Target, a thioesterase domain-containing protein from Betaproteobacteria: MKHLQAELAQPKQDFFGTHIPLMQHLGLQTVSSTEQEVITFLPWQACNANSRADVHGGTLMAILDFTLSAAARAQRPGSGMATIDMNSQFLLPARGDVWFKAQCLYLEGDTAYCEGGGYDEKERLLVKAAATFRVVRGS

Starting nanobody: EVQLVESGGGLVQPGRSLTLSCAASGSITRFSPMGWYRQAPGKQRELVAAIISSYKDYADSVKGRFTISRDNAKNSIYLQMNSLRPEDTALYYCARKTFGRNSKIYWGQGTQVTVSS

Computed backbone of the complex, before any changes:
Amino acid sequence: MKHLQAELAQPKQDFFGTHIPLMQHLGLQTVSSTEQEVITFLPWQACNANSRADVHGGTLMAILDFTLSAAARAQRPGSGMATIDMNSQFLLPARGDVWFKAQCLYLEGDTAYCEGGGYDEKERLLVKAAATFRVVRGS
Amino acid sequence: EVQLVESGGGLVQPGRSLTLSCAASGSITRFSPMGWYRQAPGKQRELVAAIISSYKDYADSVKGRFTISRDNAKNSIYLQMNSLRPEDTALYYCARKTFGRNSKIYWGQGTQVTVSS
């Protein structure tokens, strides 16, 4: 079940059904996954910060790569996603916890295009990204 | 900590409507998952409706009859229940999932809905 229903029922230890060591290492928490939208949450941690104690741009990009690809996987359950390209724009410093939201806007054949962003607790846009993925054999 | 207080339950006749309310302590972002569960005697607690951001989802048994909504300014969610049936009789709970150091599901005390003649 990919419905919001499953996300409210119990805490989960996977990343929308997949073990992903990097996301576990970074401390990412999954919030919800639907065909319309994927939401993830990154608690601020010092190990993920840059020299000014903001969340490192590389950390934000890693989370966006996962979150955007999860939006594509929500359209093709059971498939994997290989990143073809991703671009990001860093708009405001990420000084605390970050919410991420992504959507798959186009999926034809084996190519997906997704967009998303990271938001602070006041819902201000901190970073945005767009990415293209190749749909690959699942698992 | 998070507290959730339900209200609006009661005894109603089949075919009538009720609105349940749930007020949450603390701030709610639209990203915070919230929802309504119900538990009838002798049955497992089941999710009735959920809301995250603009996305809403419903149990099949209530689709078209129930509507969840959220008012972030009042830190509240609502459940509009139309065309009530005897099988909707249950204790209705509000739930909120939090994130961060201690990710938890918080529950209200429940409000009873009884649908009978």

The site combines target strands, carrying hydrophobic Val31, Ile39, Phe41 and Trp99 alongside charged Glu37 and Lys101, with loops around Leu8 and Glu123. Numbering is sequential along each chain, and every mutation is in the binder. All structures and outcomes here are computed, not measured. Each trial is compared with the reference, the best design so far.

The first trial changes CDR2's Asp57, which grazes target His3 and Leu4, to Asn. Predicted affinity is about the same, so Asp stays. Asn makes no lasting contact, suggesting that this peripheral charge matters little.

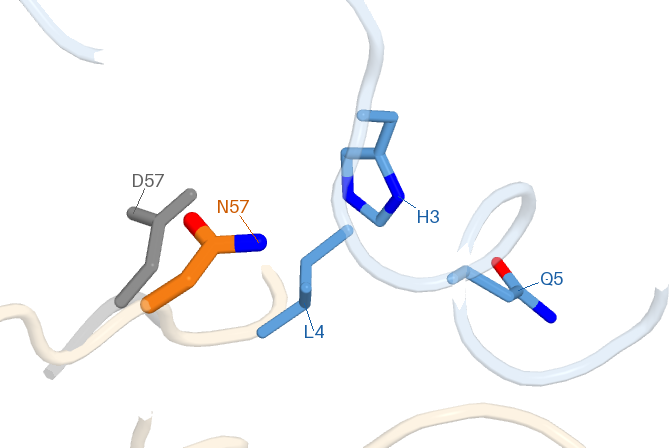
Asp57 to Asn, with the old side chain gray, the new one orange, and target His3, Leu4 and Gln5 blue. The close-ups each come from a single predicted structure, whose polar contacts are dashed; the text goes by what most predictions agree on, which may be fewer bonds.

Next come Gly35 to Gln, Phe99 to Arg and Gly100 to Lys. Gly35 has no stable contact, Phe99 rests against target Val31, Phe41 and Trp99, and Gly100's backbone hydrogen-bonds to target Gln29. The predicted effect is strongly negative. No reliable pose emerges, though placing charge on a hydrophobic patch is a plausible cause.

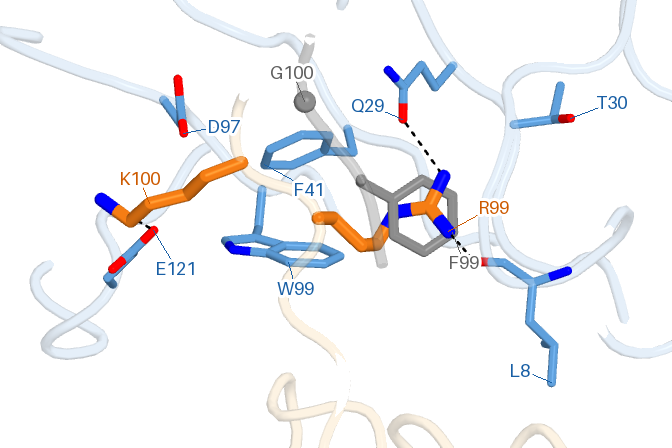
Phe99 to Arg and Gly100 to Lys, with target Gln29, Phe41 and Trp99.

Another trial pairs Phe99 to Tyr, on that same patch, with Tyr55 to Leu, replacing a ring that touches target Leu4 and Thr34. The predicted effect is neutral, and neither is kept. Tyr99 preserves the old packing, while Leu55 meets target Thr34, Gln36 and Glu37, perhaps an even trade.

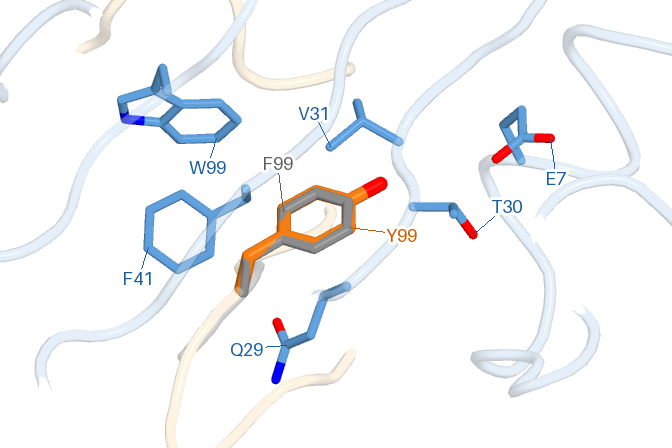
Phe99 to Tyr, with target Val31, Phe41 and Trp99.

Phe31 to Leu and Ile52 to Gly arrive with Tyr55 to His and Phe99 to Met. CDR1's Phe31 nestles among target Ile39, Trp99, Lys101, Tyr119 and Glu123, and Ile52 touches target Leu4. Predicted affinity is much lower, with no dependable pose. Shrinking hydrophobic side chains may cost too much packing, but no mutation is isolated.

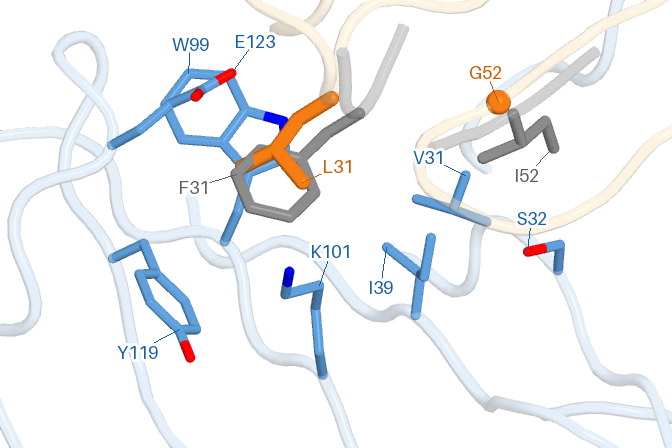
Phe31 to Leu and Ile52 to Gly, with target Val31, Ile39, Trp99 and Tyr119.

The next trial combines Ser53 to Tyr, Tyr55 to His and Lys97 to Gly. Ser53 brushes target Glu37 and Ile39, while CDR3's Lys97 lies against target Glu7 and Leu8, bonding to the former's backbone. Predicted affinity is higher, making this the reference. Tyr53 packs against target Ile39 and Lys101, and His55 hydrogen-bonds to target Ser32 and Glu37. These CDR2 gains may outweigh the contacts Gly97 gives up.

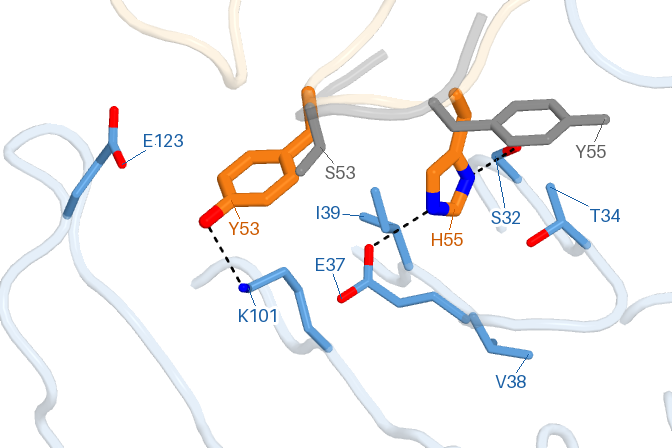
Tyr55 to His and Ser53 to Tyr, with target Ser32, Glu37, Ile39 and Lys101.

Ile52 to Ser, Ala95 to Val and Arg101 to Met follow. Ile52 now sits against target Leu4 and Val31, Ala95 skims target Leu8, and Arg101 just reaches target Trp44 and Gln45. The predicted effect is strongly negative. The pose is uncertain, so lost hydrophobic packing at 52 is only a possible explanation.

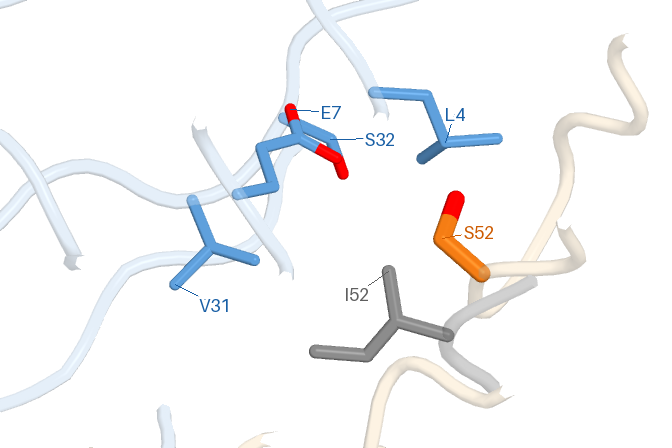
Ile52 to Ser, with target Leu4 and Val31.

Then come Ser32 to Asn, Pro33 to Arg, His55 to Tyr and Asp57 to Asn. Ser32 has no regular partner, Pro33 touches target Leu8, His55 holds its hydrogen bonds, and Asp57 meets target Leu4. Predicted affinity is far lower, and no convincing pose forms. A long, charged arginine may fit poorly beside the leucine, though the other mutations could contribute.

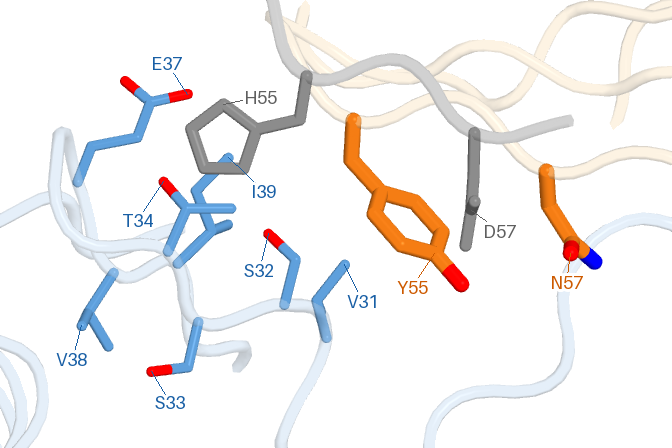
His55 to Tyr and Asp57 to Asn, with target Ser32, Thr34 and Glu37.

His55 to Ser is tried with Lys104 to Gly. Besides its hydrogen bonds, His55 contacts target Thr34, Val38 and Ile39, whereas Lys104 only grazes target Ala9. The predicted effect is positive, and both carry forward. Ser55 hydrogen-bonds to target Thr34 and Glu37, Gly104 has no steady partner, and binder Phe99 gains target Ala9. A compact hydroxyl may suit this polar spot, or glycine may let CDR3 settle.

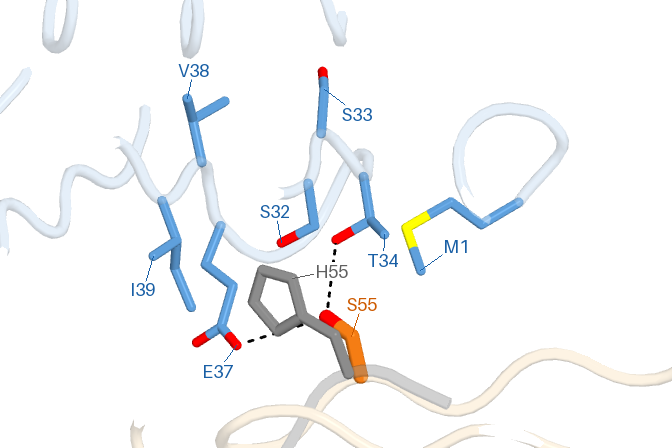
His55 to Ser, with target Ser32, Thr34 and Glu37.

Lys56 to Thr alters a CDR2 residue with no persistent contact. Predicted affinity is essentially unchanged, and the reference stands. Thr56 only brushes target Leu4, consistent with a position at the rim.

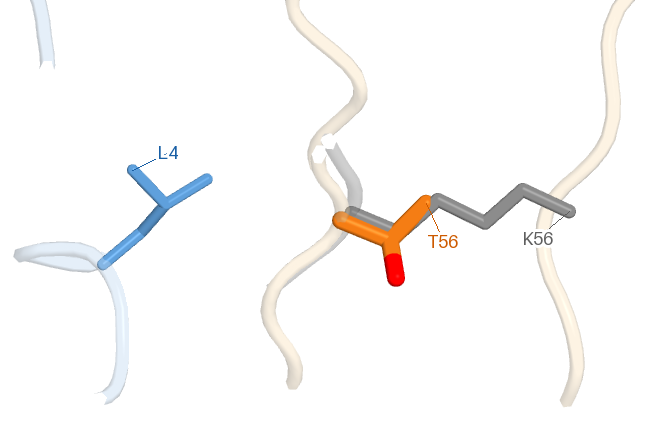
Lys56 to Thr, with target Leu4.

Arg30 to Tyr replaces a CDR1 residue that meets target Glu123 through a salt bridge and a backbone hydrogen bond. Predicted affinity is much lower. Tyr30 keeps the backbone bond and adds a hydrogen bond to target Glu37, but the pose shifts and binder Tyr37 loses target Leu8. The salt bridge probably helps position the nanobody.

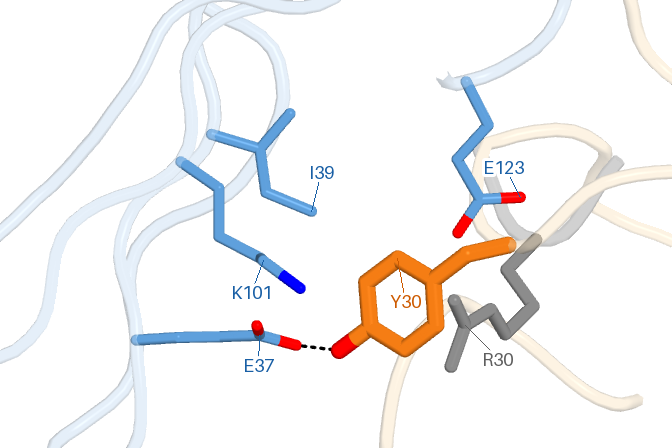
Arg30 to Tyr, with target Glu37, Lys101 and Glu123.

Arg30 to Thr revisits that position, alongside Thr98 to Asp, where the old side chain skims target Pro11. The predicted effect is strongly negative. Thr30 hydrogen-bonds to target Glu123, and Asp98 finds no stable partner. Both replacements at 30 lose the charge pair, which suggests that it matters, although Asp98 may share the blame.

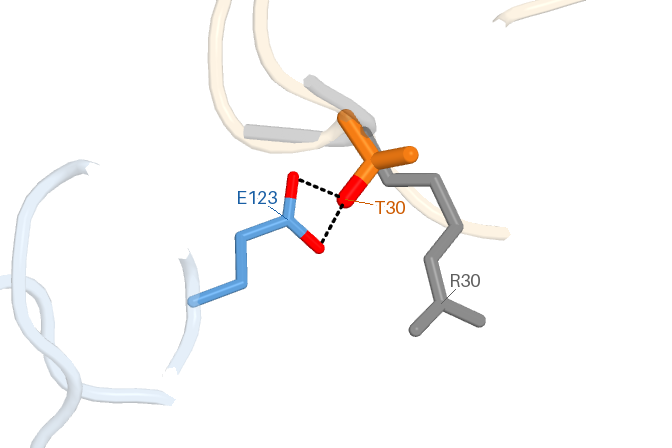
Arg30 to Thr, with target Glu123.

Phe31 to Tyr comes with Ala50 to Trp. Phe31 occupies its niche by target Ile39 and Trp99, and Ala50 lightly touches target Leu4 and Leu8. Predicted affinity ends up far lower. Tyr31 loses target Ile39 and Lys101, while Trp50 leans on target Leu4. Either the added hydroxyl or the bulky indole could be hard to accommodate.

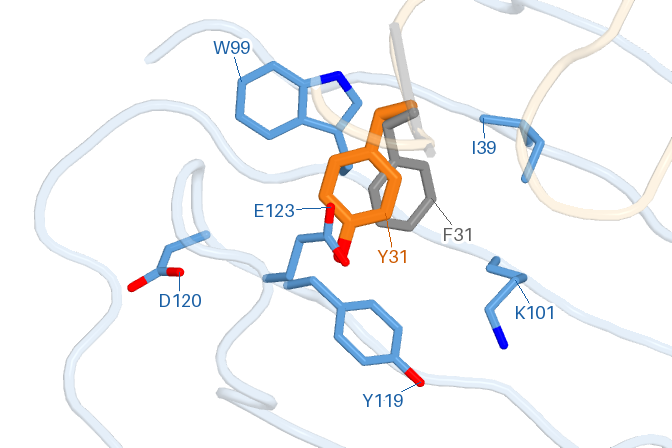
Phe31 to Tyr, with target Ile39, Trp99 and Tyr119.

Tyr53 to His changes the ring lying across target Glu37, Ile39 and Lys101. The predicted effect is negative. Of those partners, His53 retains only Lys101, so the larger ring probably covers these strands better.

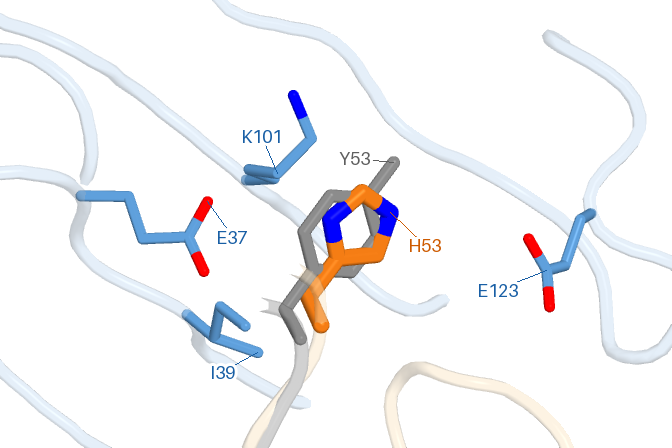
Tyr53 to His, with target Glu37, Ile39 and Lys101.

The next trial makes Ile52 to Val, Gly97 to Val, Phe99 to Met and Ser103 to Pro. On the target, Ile52 touches Ile39, Gly97 grazes Leu8 and Ala9, Phe99 spans its hydrophobic patch and Ala9 through Pro11, and Ser103 meets Pro11. Predicted affinity is higher, and all four join the reference. Val52 contacts target Ser32, Val97 packs against target Leu8, Met99 keeps target Pro11, Phe41 and Trp99, and Pro103 stays on target Pro11. Filling space at 97 and stiffening CDR3 may both help.

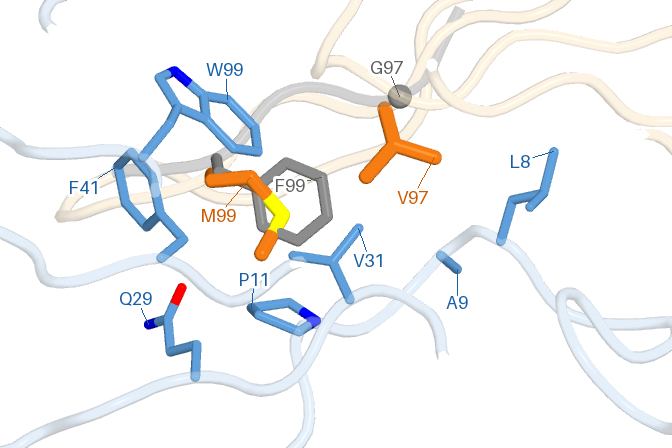
Phe99 to Met and Gly97 to Val, with target Leu8, Pro11, Phe41 and Trp99.

Tyr53 to Lys is paired with Gly100 to Ser. Tyr53 rests on target Glu37 and Lys101, and Gly100 just reaches target Phe41. The predicted effect is strongly negative. Lys53 forms a salt bridge with target Glu123, and Ser100's backbone bonds to target Gln29. However, Lys53 also sits near target Lys101, so repulsion and lost ring packing may dominate.

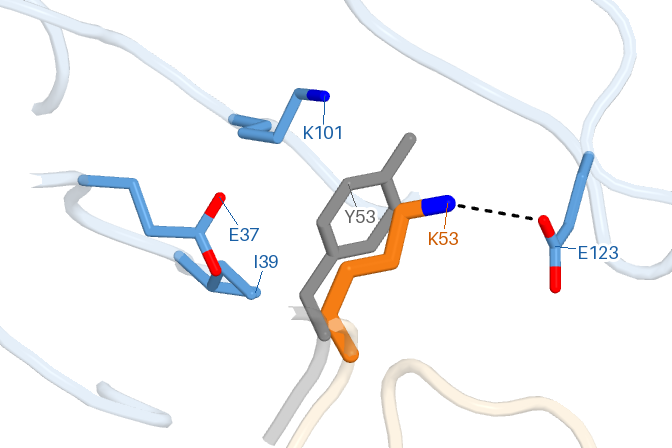
Tyr53 to Lys, with target Glu37, Lys101 and Glu123.

Phe31 to Gly, Ser55 to Asn, Pro103 to Val and Ile105 to Trp come together. The old residues contact, respectively, the target's Trp99 niche, Thr34, Pro11 and Leu8. Predicted affinity is much lower. The pose shifts, Asn55 hydrogen-bonds to target Ser32, Thr34 and Glu37, and Trp105 adds target Gln10. Val103 loosens and Gly31 offers only a backbone bond to target Trp99, making the missing ring a likely cost.

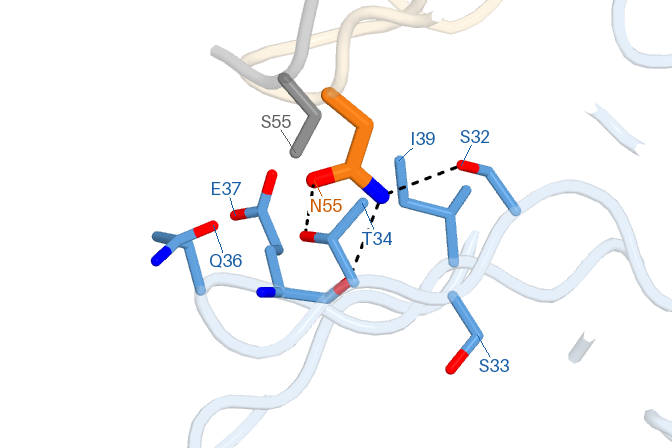
Ser55 to Asn, with target Ser32, Thr34 and Glu37.

Ser32 to Asp changes a CDR1 residue that brushes target Trp99. The predicted effect is positive, and Asp32 is kept. It has no steady target contact, so direct interactions do not explain the gain. Elsewhere, framework Arg45 acquires a salt bridge with target Glu7, so the benefit may be indirect.

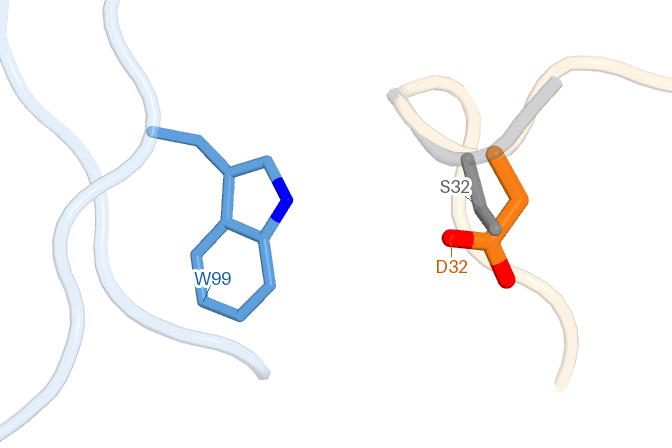
Ser32 to Asp, with target Trp99.

Ser54 to Lys replaces a CDR2 residue that hydrogen-bonds to target Glu37 through both backbone and side chain. Predicted affinity is far lower. Despite its opposite charge, Lys54 keeps only the backbone bond, and binder Tyr37 and Arg45 lose their polar links to target Glu7. A short, well-placed hydroxyl seems to matter more here than charge.

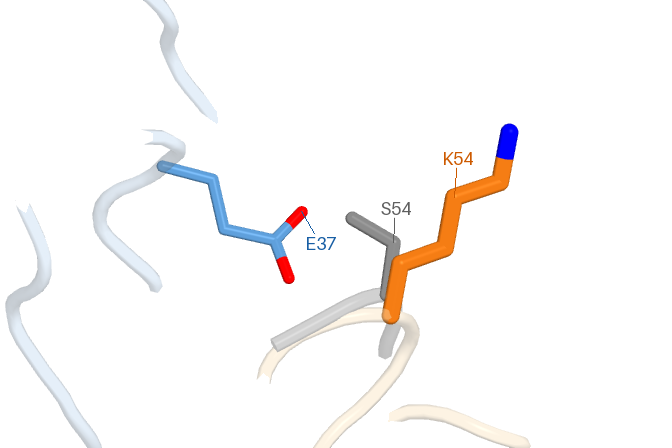
Ser54 to Lys, with target Glu37.

The best design carries Ser32 to Asp, Ile52 to Val, Ser53 to Tyr, Tyr55 to Ser, Lys97 to Val, Phe99 to Met, Ser103 to Pro and Lys104 to Gly. Its predicted affinity is far higher than the starting design's, and its interface is modelled with confidence.

Final sequence: EVQLVESGGGLVQPGRSLTLSCAASGSITRFDPMGWYRQAPGKQRELVAAIVYSSKDYADSVKGRFTISRDNAKNSIYLQMNSLRPEDTALYYCARVTMGRNPGIYWGQGTQVTVSS

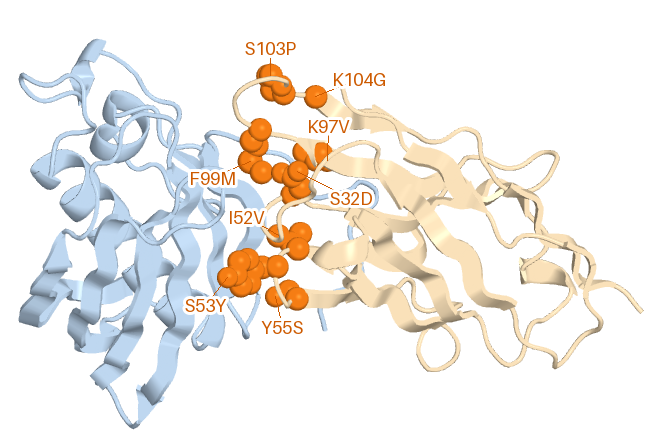
The final complex, with the target pale blue, the binder pale orange and side chains that differ from the start as orange spheres.

Against this target, the predictions favor a CDR1 with Arg30 paired to target Glu123 and Phe31 tucked against target Ile39, Trp99 and Tyr119, plus Asp32, for reasons that remain unclear. In CDR2, they favor a broad ring at 53 over target Ile39 and Lys101, and small hydroxyls at 54 and 55 for target Glu37 and Thr34. Hydrophobic residues at 52, 97 and 99 are favored as part of a group, with 99 covering target Phe41 and Trp99, and 97 joining framework Tyr37 and Leu47 around target Leu8.

The predictions argue against losing the salt bridge at 30, shrinking the ring at 53 or putting lysine at 54. Less directly, since these came with other mutations, they also disfavor replacing Phe31, cutting 52 down to Gly or Ser, and adding positive charge at 33, 53 or 99.